The target was ribonuclease P protein component from Thermodesulfobacteriota.

Target sequence: MNRQTLRPWERIRNSADFTRCFKAGKRKRLPGLTVVYAPNSRGYRRIGLSVGRRIGPAVKRNRVKRILREIFRRNKTIFPDGYDFVFVPREDFLEIKWEEHIRHLRDAFYSS

Starting nanobody binder, numbered sequentially: EVQLVESGGGLVQAGGSLRLSCVASGITDSFEFAAWYRQPPGNERDWVATIVNDRTYYADSVKGRFTVSRDNAKNTLYLQMNSLEPEDTATYYCWDIDVDIWGQGTLVTVSS

Computed backbone of the complex, before any changes:
Amino acid sequence: MNRQTLRPWERIRNSADFTRCFKAGKRKRLPGLTVVYAPNSRGYRRIGLSVGRRIGPAVKRNRVKRILREIFRRNKTIFPDGYDFVFVPREDFLEIKWEEHIRHLRDAFYSS
Amino acid sequence: EVQLVESGGGLVQAGGSLRLSCVASGITDSFEFAAWYRQPPGNERDWVATIVNDRTYYADSVKGRFTVSRDNAKNTLYLQMNSLEPEDTATYYCWDIDVDIWGQGTLVTVSS
């Protein structure tokens, strides 16, 4: 029933995995959000977050992080298994409704 | 018209140092998600380093020798290259997430 969990192993935490994504990953520039993604050797999908100071104070940055984790957790089927996804939100991320973000992500990633 | 302009290249002896600069014309923001690439003569463009928000990432071949940084006040991205080796000979290109085009690059030649 609870297929929408986000386990600790589904999160990119170490610098080496971020480096791999930036070295070899492809990029999708979406409204308010850039996604860098690369194959991993794990057989499941993972999320990494890079939320910068241009977003605003820590409270605002934490809100953006929570929204991105919720989008990923609730919409896992959009994102291919076996890939790491690094989400890099831009200053206008919160000006876009999260349903719009989901639609943009679906258009970008949900295809054969 | 948005354009990336790299500068600071030249001929240098092995063991020497150079600092490359990249200025983005036609944009108003800093290099929050930016990278350096290089293209050795007759080879494909290789990733060198990335700066994403407040973190930096490096290719193994340059780690410890190269430092990427930015000066937000000057809208300038830098690559400090120390302990240069002949294998570092290449045309160096900067890249920015908001400017998805390549400039002419700046040539670095490291003589033995």

All structures and all effects on binding were computed rather than measured.

## Candidate 1

Y57L/I97M was predicted to destabilize the complex relative to the starting design, the initial baseline. The binder's Tyr57 (CDR2) had rested on the target's helical Phe18, Thr19 and Phe22, and its Ile97 (CDR3) on target Thr34. Leucine may have covered the helix less well than a ring, but no reliable binding mode emerged to show this.

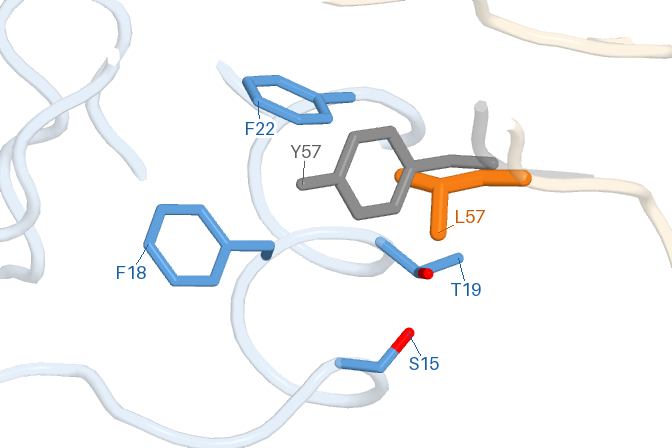
Y57L near target Ser15, Phe18, Thr19 and Phe22, with the old side chain gray, the new one orange and target residues blue. These views use one predicted model apiece and draw its polar contacts as dashes; only those that persist from model to model count as bonds in the text.

## Candidate 2

With N53S/Y57F/D98N, computed binding went down. The binder's Asn53 (CDR2) had hydrogen-bonded to target Ser50, and its Asp98 (CDR3) had formed a salt bridge with target Arg29. The changes shortened the former, neutralized the latter and removed the hydroxyl of binder Tyr57. The variant's placement was uncertain, and their effects could not be separated.

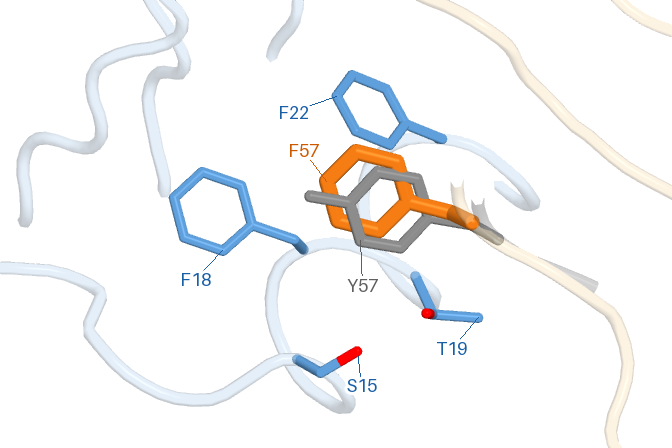
Y57F near target Ser15, Phe18, Thr19 and Phe22.

## Candidate 3

F33L/N53E/D54E was expected to reduce affinity. The binder's Phe33 (CDR1) had lain against target Phe22, Val36 and Val88, while its Asp54 (CDR2) paired with target Arg53. The model did not settle on a complex. Putting a longer, charged residue where Asn53 met target Ser50 and Gly52 was one possible cause.

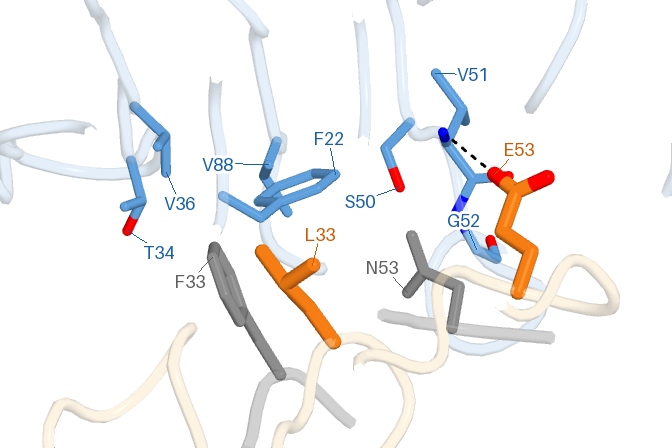
F33L and N53E near target Phe22, Thr34, Val36, Ser50, Val51, Gly52 and Val88.

## Candidate 4

D54I/D98N was computed to be unfavorable. It removed the binder carboxylates that had paired with target Arg53 and Arg29, respectively. No dependable structure resulted, but losing negative charge plausibly suited this arginine-rich surface poorly.

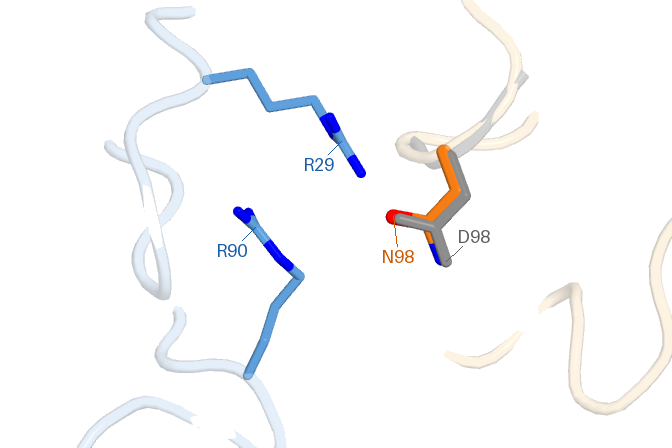
D98N near target Arg29 and Arg90, with the variant superimposed on the earlier pose.

## Candidate 5

V52A/Y57D was expected to be a weaker binder, and its orientation was unresolved. The binder's Val52 (CDR2) had contacted target Phe22 and Val88. Shrinking it while replacing the Tyr57 ring with a charge probably withdrew nonpolar cover from both sides of target Phe22.

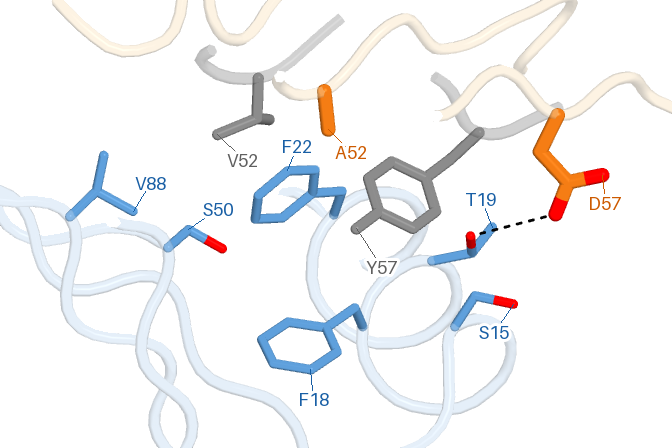
V52A and Y57D near target Ser15, Phe18, Thr19, Phe22, Ser50 and Val88.

## Candidate 6

F33L/I97L was predicted to stabilize the complex greatly and became the baseline. The binder's Leu33 touched target Thr34 instead of the nonpolar patch that phenylalanine had occupied. Its Leu97 lay against target Arg27, with a backbone hydrogen bond to it. Binder Asp98 traded its salt bridge to target Arg29 for a backbone hydrogen bond and also reached target Thr34 and Arg90. CDR3 seemed to sit better along the target's strands, although neither change could be credited individually.

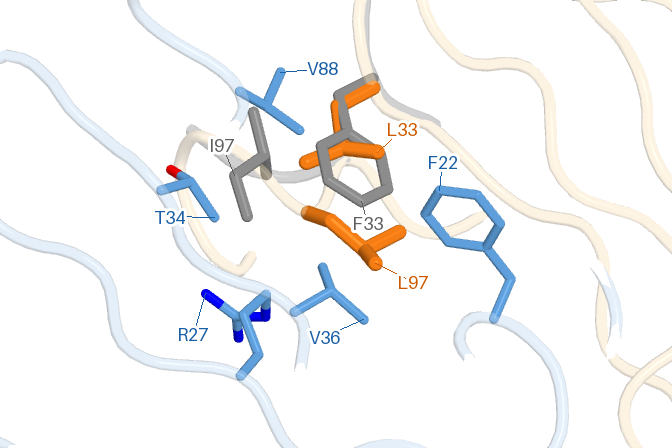
F33L and I97L near target Phe22, Arg27, Thr34, Val36 and Val88.

## Candidate 7

D54E/L97E was expected to enhance affinity further, and both changes were carried forward. The binder's Asp54 had by then only grazed target Arg53, whereas the longer Glu54 formed a salt bridge with it and hydrogen-bonded to its backbone. Binder Glu97 gained a salt bridge to target Arg90, a hydrogen bond to Thr34 and a backbone hydrogen bond to Arg29, as Asp98 lost its hydrogen bonds to the latter pair. Glutamate's reach and charge apparently suited these basic sites.

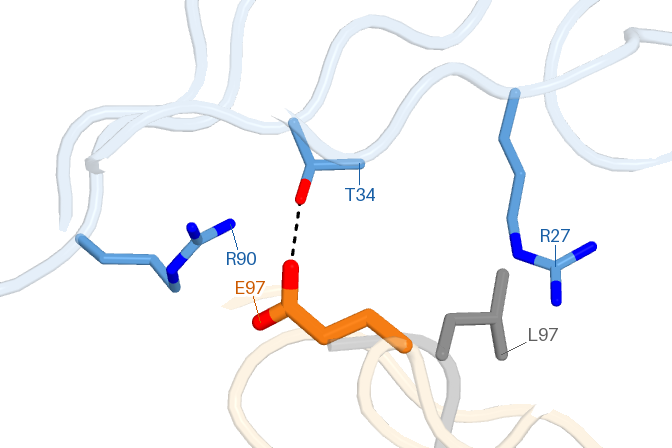
L97E near target Arg27, Thr34 and Arg90.

## Candidate 8

Computed binding fell sharply with S30A. The binder's Ser30 (CDR1) had no persistent target contact, and alanine merely brushed target Arg54. Binder Glu32 gained a salt bridge to that arginine, but binder Asp29 approached the like-charged target Glu91, Leu33 left target Thr34, and Glu97 lost its backbone bond to target Arg29. The penalty therefore seemed indirect, perhaps reflecting a shifted loop.

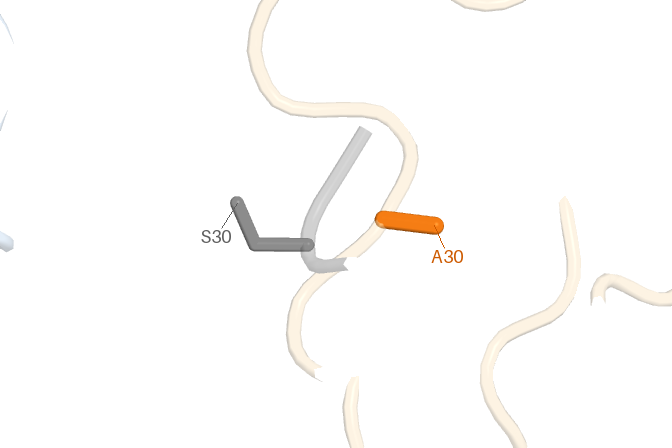
S30A, with no target residue close enough to be drawn.

## Candidate 9

D29N/S30A/N53A was predicted to destabilize the complex. The binder's Asn29 and Ala30 formed new backbone hydrogen bonds to target Arg54, while Ala53 rested on target Ser50 and Val51 without asparagine's hydrogen bonds. The salt bridges from binder Glu54 to target Arg53 and from Glu97 to target Arg90 also disappeared, possibly outweighing the gains in CDR1.

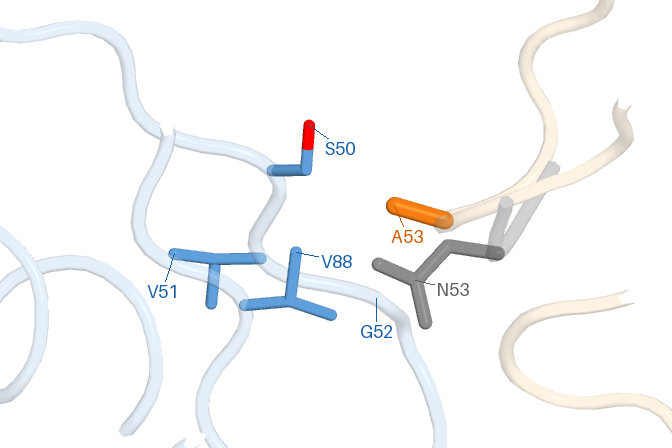
N53A near target Ser50, Val51, Gly52 and Val88.

## Candidate 10

N53A alone was computed to be unfavorable. The binder's Asn53 had hydrogen-bonded to both the side chain and backbone of target Ser50, whereas alanine only skimmed the stretch from Ser50 to Gly52. Binder Val52 gained contact with Ser50, but this apparently did not compensate in this background.

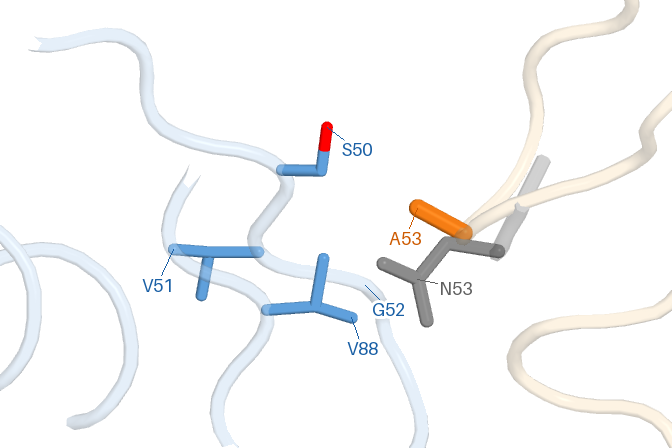
N53A near target Ser50, Val51, Gly52 and Val88.

## Candidate 11

Y57N/D98Y/D100N was expected to be a much weaker binder and could not be placed reliably. It removed the binder's ring from target Phe18 and Phe22, along with the charges of Asp98, which had paired with target Arg29, and Asp100 (CDR3), which had no lasting contact. Both nonpolar packing and electrostatic attraction may have suffered.

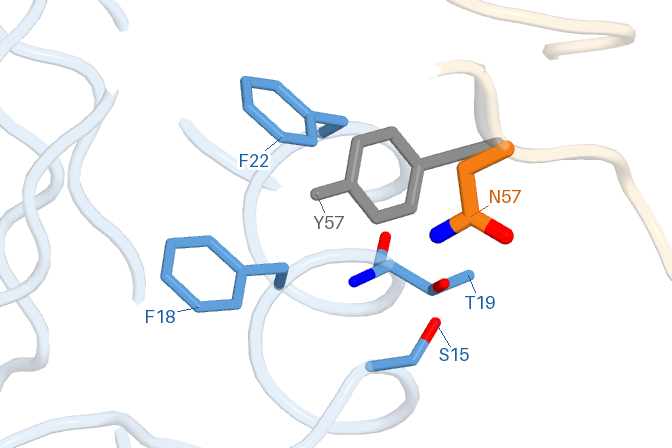
Y57N near target Ser15, Phe18, Thr19 and Phe22, with the variant superimposed on the earlier pose.

## Candidate 12

S30A/N53A was expected to reduce affinity substantially. The binder lost the Ser30 hydroxyl and the amide that had bonded to target Ser50, and no well-defined complex was obtained. The result was consistent with the predicted cost of each change alone.

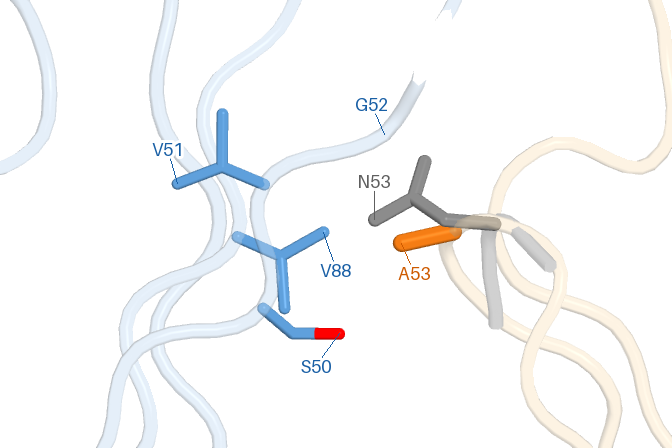
N53A near target Ser50, Val51, Gly52 and Val88.

## Candidate 13

V52I was computed to be strongly unfavorable. The binder's Val52 had fitted against target Phe22 and Val88, and isoleucine added just a methylene group. That suggested a site with little spare room, although the structure was too uncertain to demonstrate a clash.

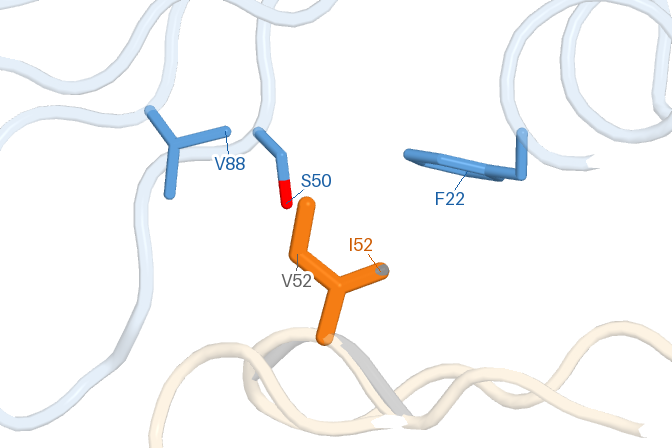
V52I near target Phe22, Ser50 and Val88.

## Candidate 14

With T50Y/E97Y, computed binding dropped steeply, leaving no credible pose. The binder's Thr50 (CDR2) had touched target Phe22, where tyrosine may have been too bulky. At binder position 97, tyrosine could not reproduce glutamate's salt bridge to target Arg90. Either change could have been responsible.

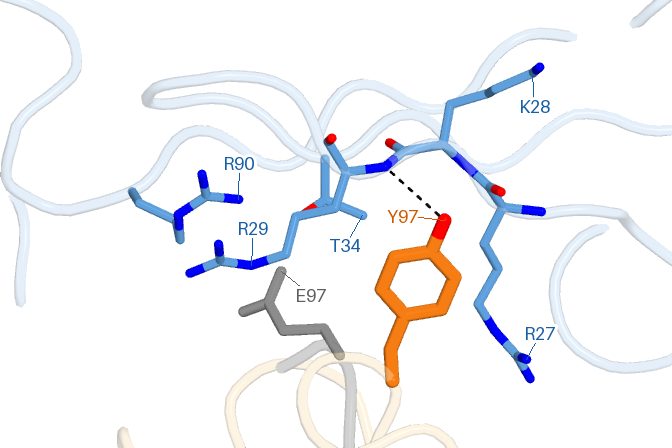
E97Y near target Arg27, Lys28, Arg29, Thr34 and Arg90.

## Candidate 15

V52N/N53L was predicted to destabilize the complex severely. It put a polar amide at the binder position facing target Phe22 and Val88, and a bulky nonpolar group at the position that had bonded to target Ser50. Both seemed mismatched, but the new contacts could not be determined.

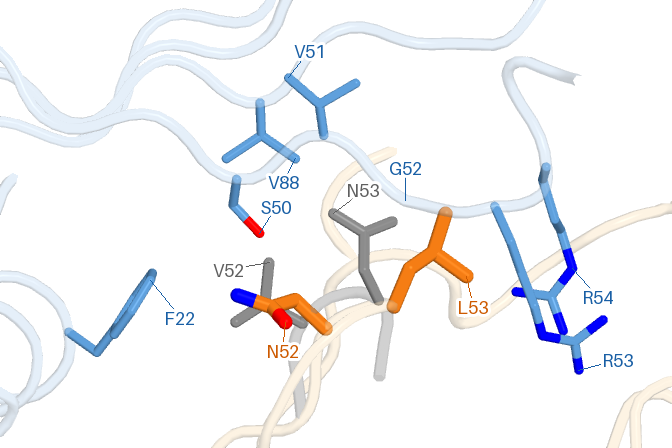
V52N and N53L near target Phe22, Ser50, Val51, Gly52, Arg53, Arg54 and Val88, with the variant superimposed on the earlier pose.

## Candidate 16

Computed binding went up with S30A/F31G/N53A, which became the baseline. The binder's Phe31 (CDR1) had made no sustained target contact. With glycine there, Ala30 formed a backbone hydrogen bond to target Arg54, and Glu32 moved onto target Val88 and Arg90. Binder Glu97 gained a salt bridge to target Arg29, while Glu54 lost its own to target Arg53 and Ala53 made only glancing contact.

The sole difference from candidate 12 was F31G, so that change reversed the outcome in this background. A smaller, more flexible residue may have let CDR1 settle against the target.

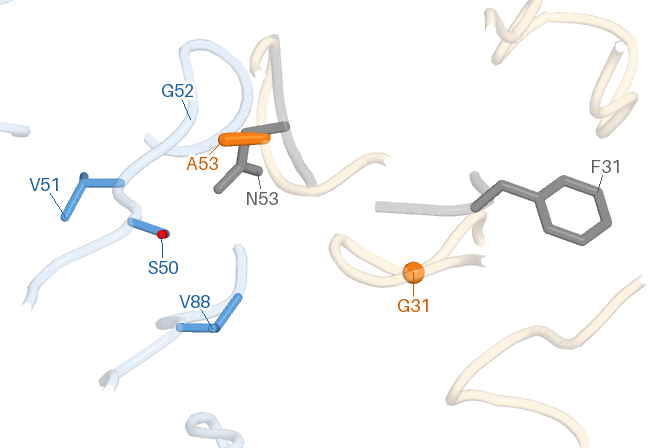
F31G and N53A near target Ser50, Val51, Gly52 and Val88.

## Candidate 17

V99R was expected to enhance affinity and was retained. Neither valine nor arginine at this binder CDR3 position contacted the target consistently. Nearby, binder Glu97 switched its salt bridge from target Arg29 to Arg27, and Asp98 took over its hydrogen bond to target Thr34. An effect on loop shape was possible, but the contacts did not clearly explain the gain.

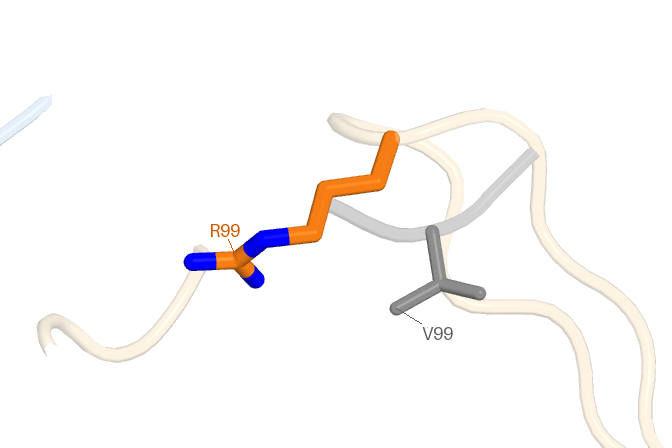
V99R, with the previous binder superimposed on the new pose and no target residue close enough to be drawn.

## Candidate 18

D29E left computed binding essentially unchanged and was not kept. Like the aspartate it replaced in the binder's CDR1, glutamate lay near target Glu91, so the likely repulsion persisted. The binder's framework Asn72 lost contact with target Arg54 at no evident cost.

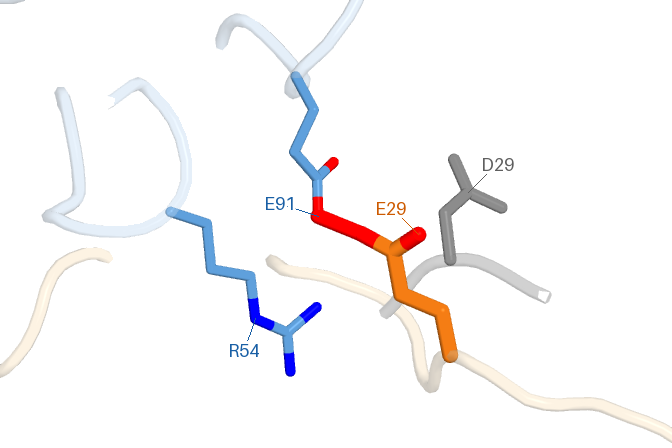
D29E near target Arg54 and Glu91.

## Candidate 19

Y57R was expected to be a far weaker binder, with no trustworthy docked structure. As a single change, it isolated the importance of the binder's Tyr57. A flexible cation was probably a poor substitute for a ring lying on target Phe18, Thr19 and Phe22.

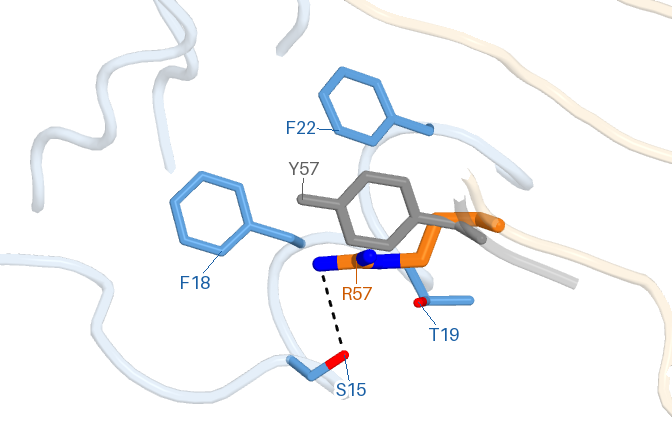
Y57R near target Ser15, Phe18, Thr19 and Phe22.

## Final design and preferences of the target

Candidate 17 was the best overall, carrying S30A/F31G/F33L/N53A/D54E/I97E/V99R relative to the start. Its predicted binding was far stronger, and its interface was modelled with confidence.

Final sequence: EVQLVESGGGLVQAGGSLRLSCVASGITDAGELAAWYRQPPGNERDWVATIVAERTYYADSVKGRFTVSRDNAKNTLYLQMNSLEPEDTATYYCWDEDRDIWGQGTLVTVSS

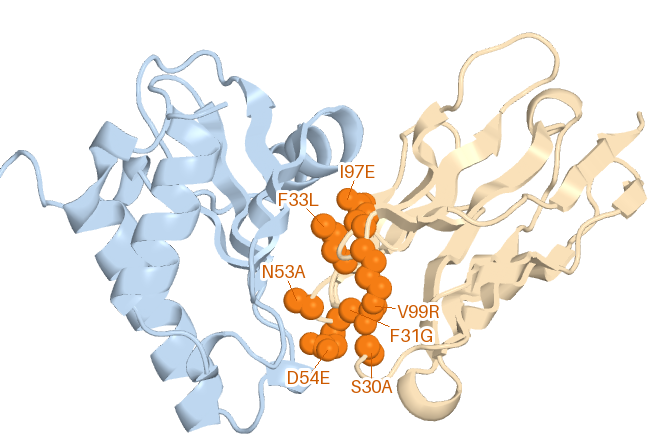
The whole final complex, with the target pale blue, the binder pale orange and side chains that differ from the start as orange spheres.

The predictions favored close nonpolar packing around target Phe22, supplied by the binder's Leu33, Trp47, Thr50, Val52 and Tyr57. Valine suited position 52, where even isoleucine was penalized, and every candidate that replaced Tyr57 fared worse, although only arginine was tested alone. Binder Trp47 and Trp95, the latter resting on target Arg27, were never varied.

Around this core, the predictions favored acidic binder residues facing target arginines. In the final model, Glu32 paired with Arg54, Glu97 with Arg27, Asp98 with Arg90 and Asp100 with Arg29, while Glu54 lay against Arg53 and bonded to its backbone. Partners shifted between designs, suggesting that charge and reach mattered more than any particular pairing. Like charges remained between binder Asp29 and target Glu91, and between binder Arg70 and target Arg54.

Small residues at binder positions 30, 31 and 53 were favored as a set, as was arginine at 99. The predictions argued against alanine at 30 or 53 while Phe31 remained, against bulkier or charged replacements facing target Phe22, and against combinations that stripped carboxylates from the binder's arginine-facing loops.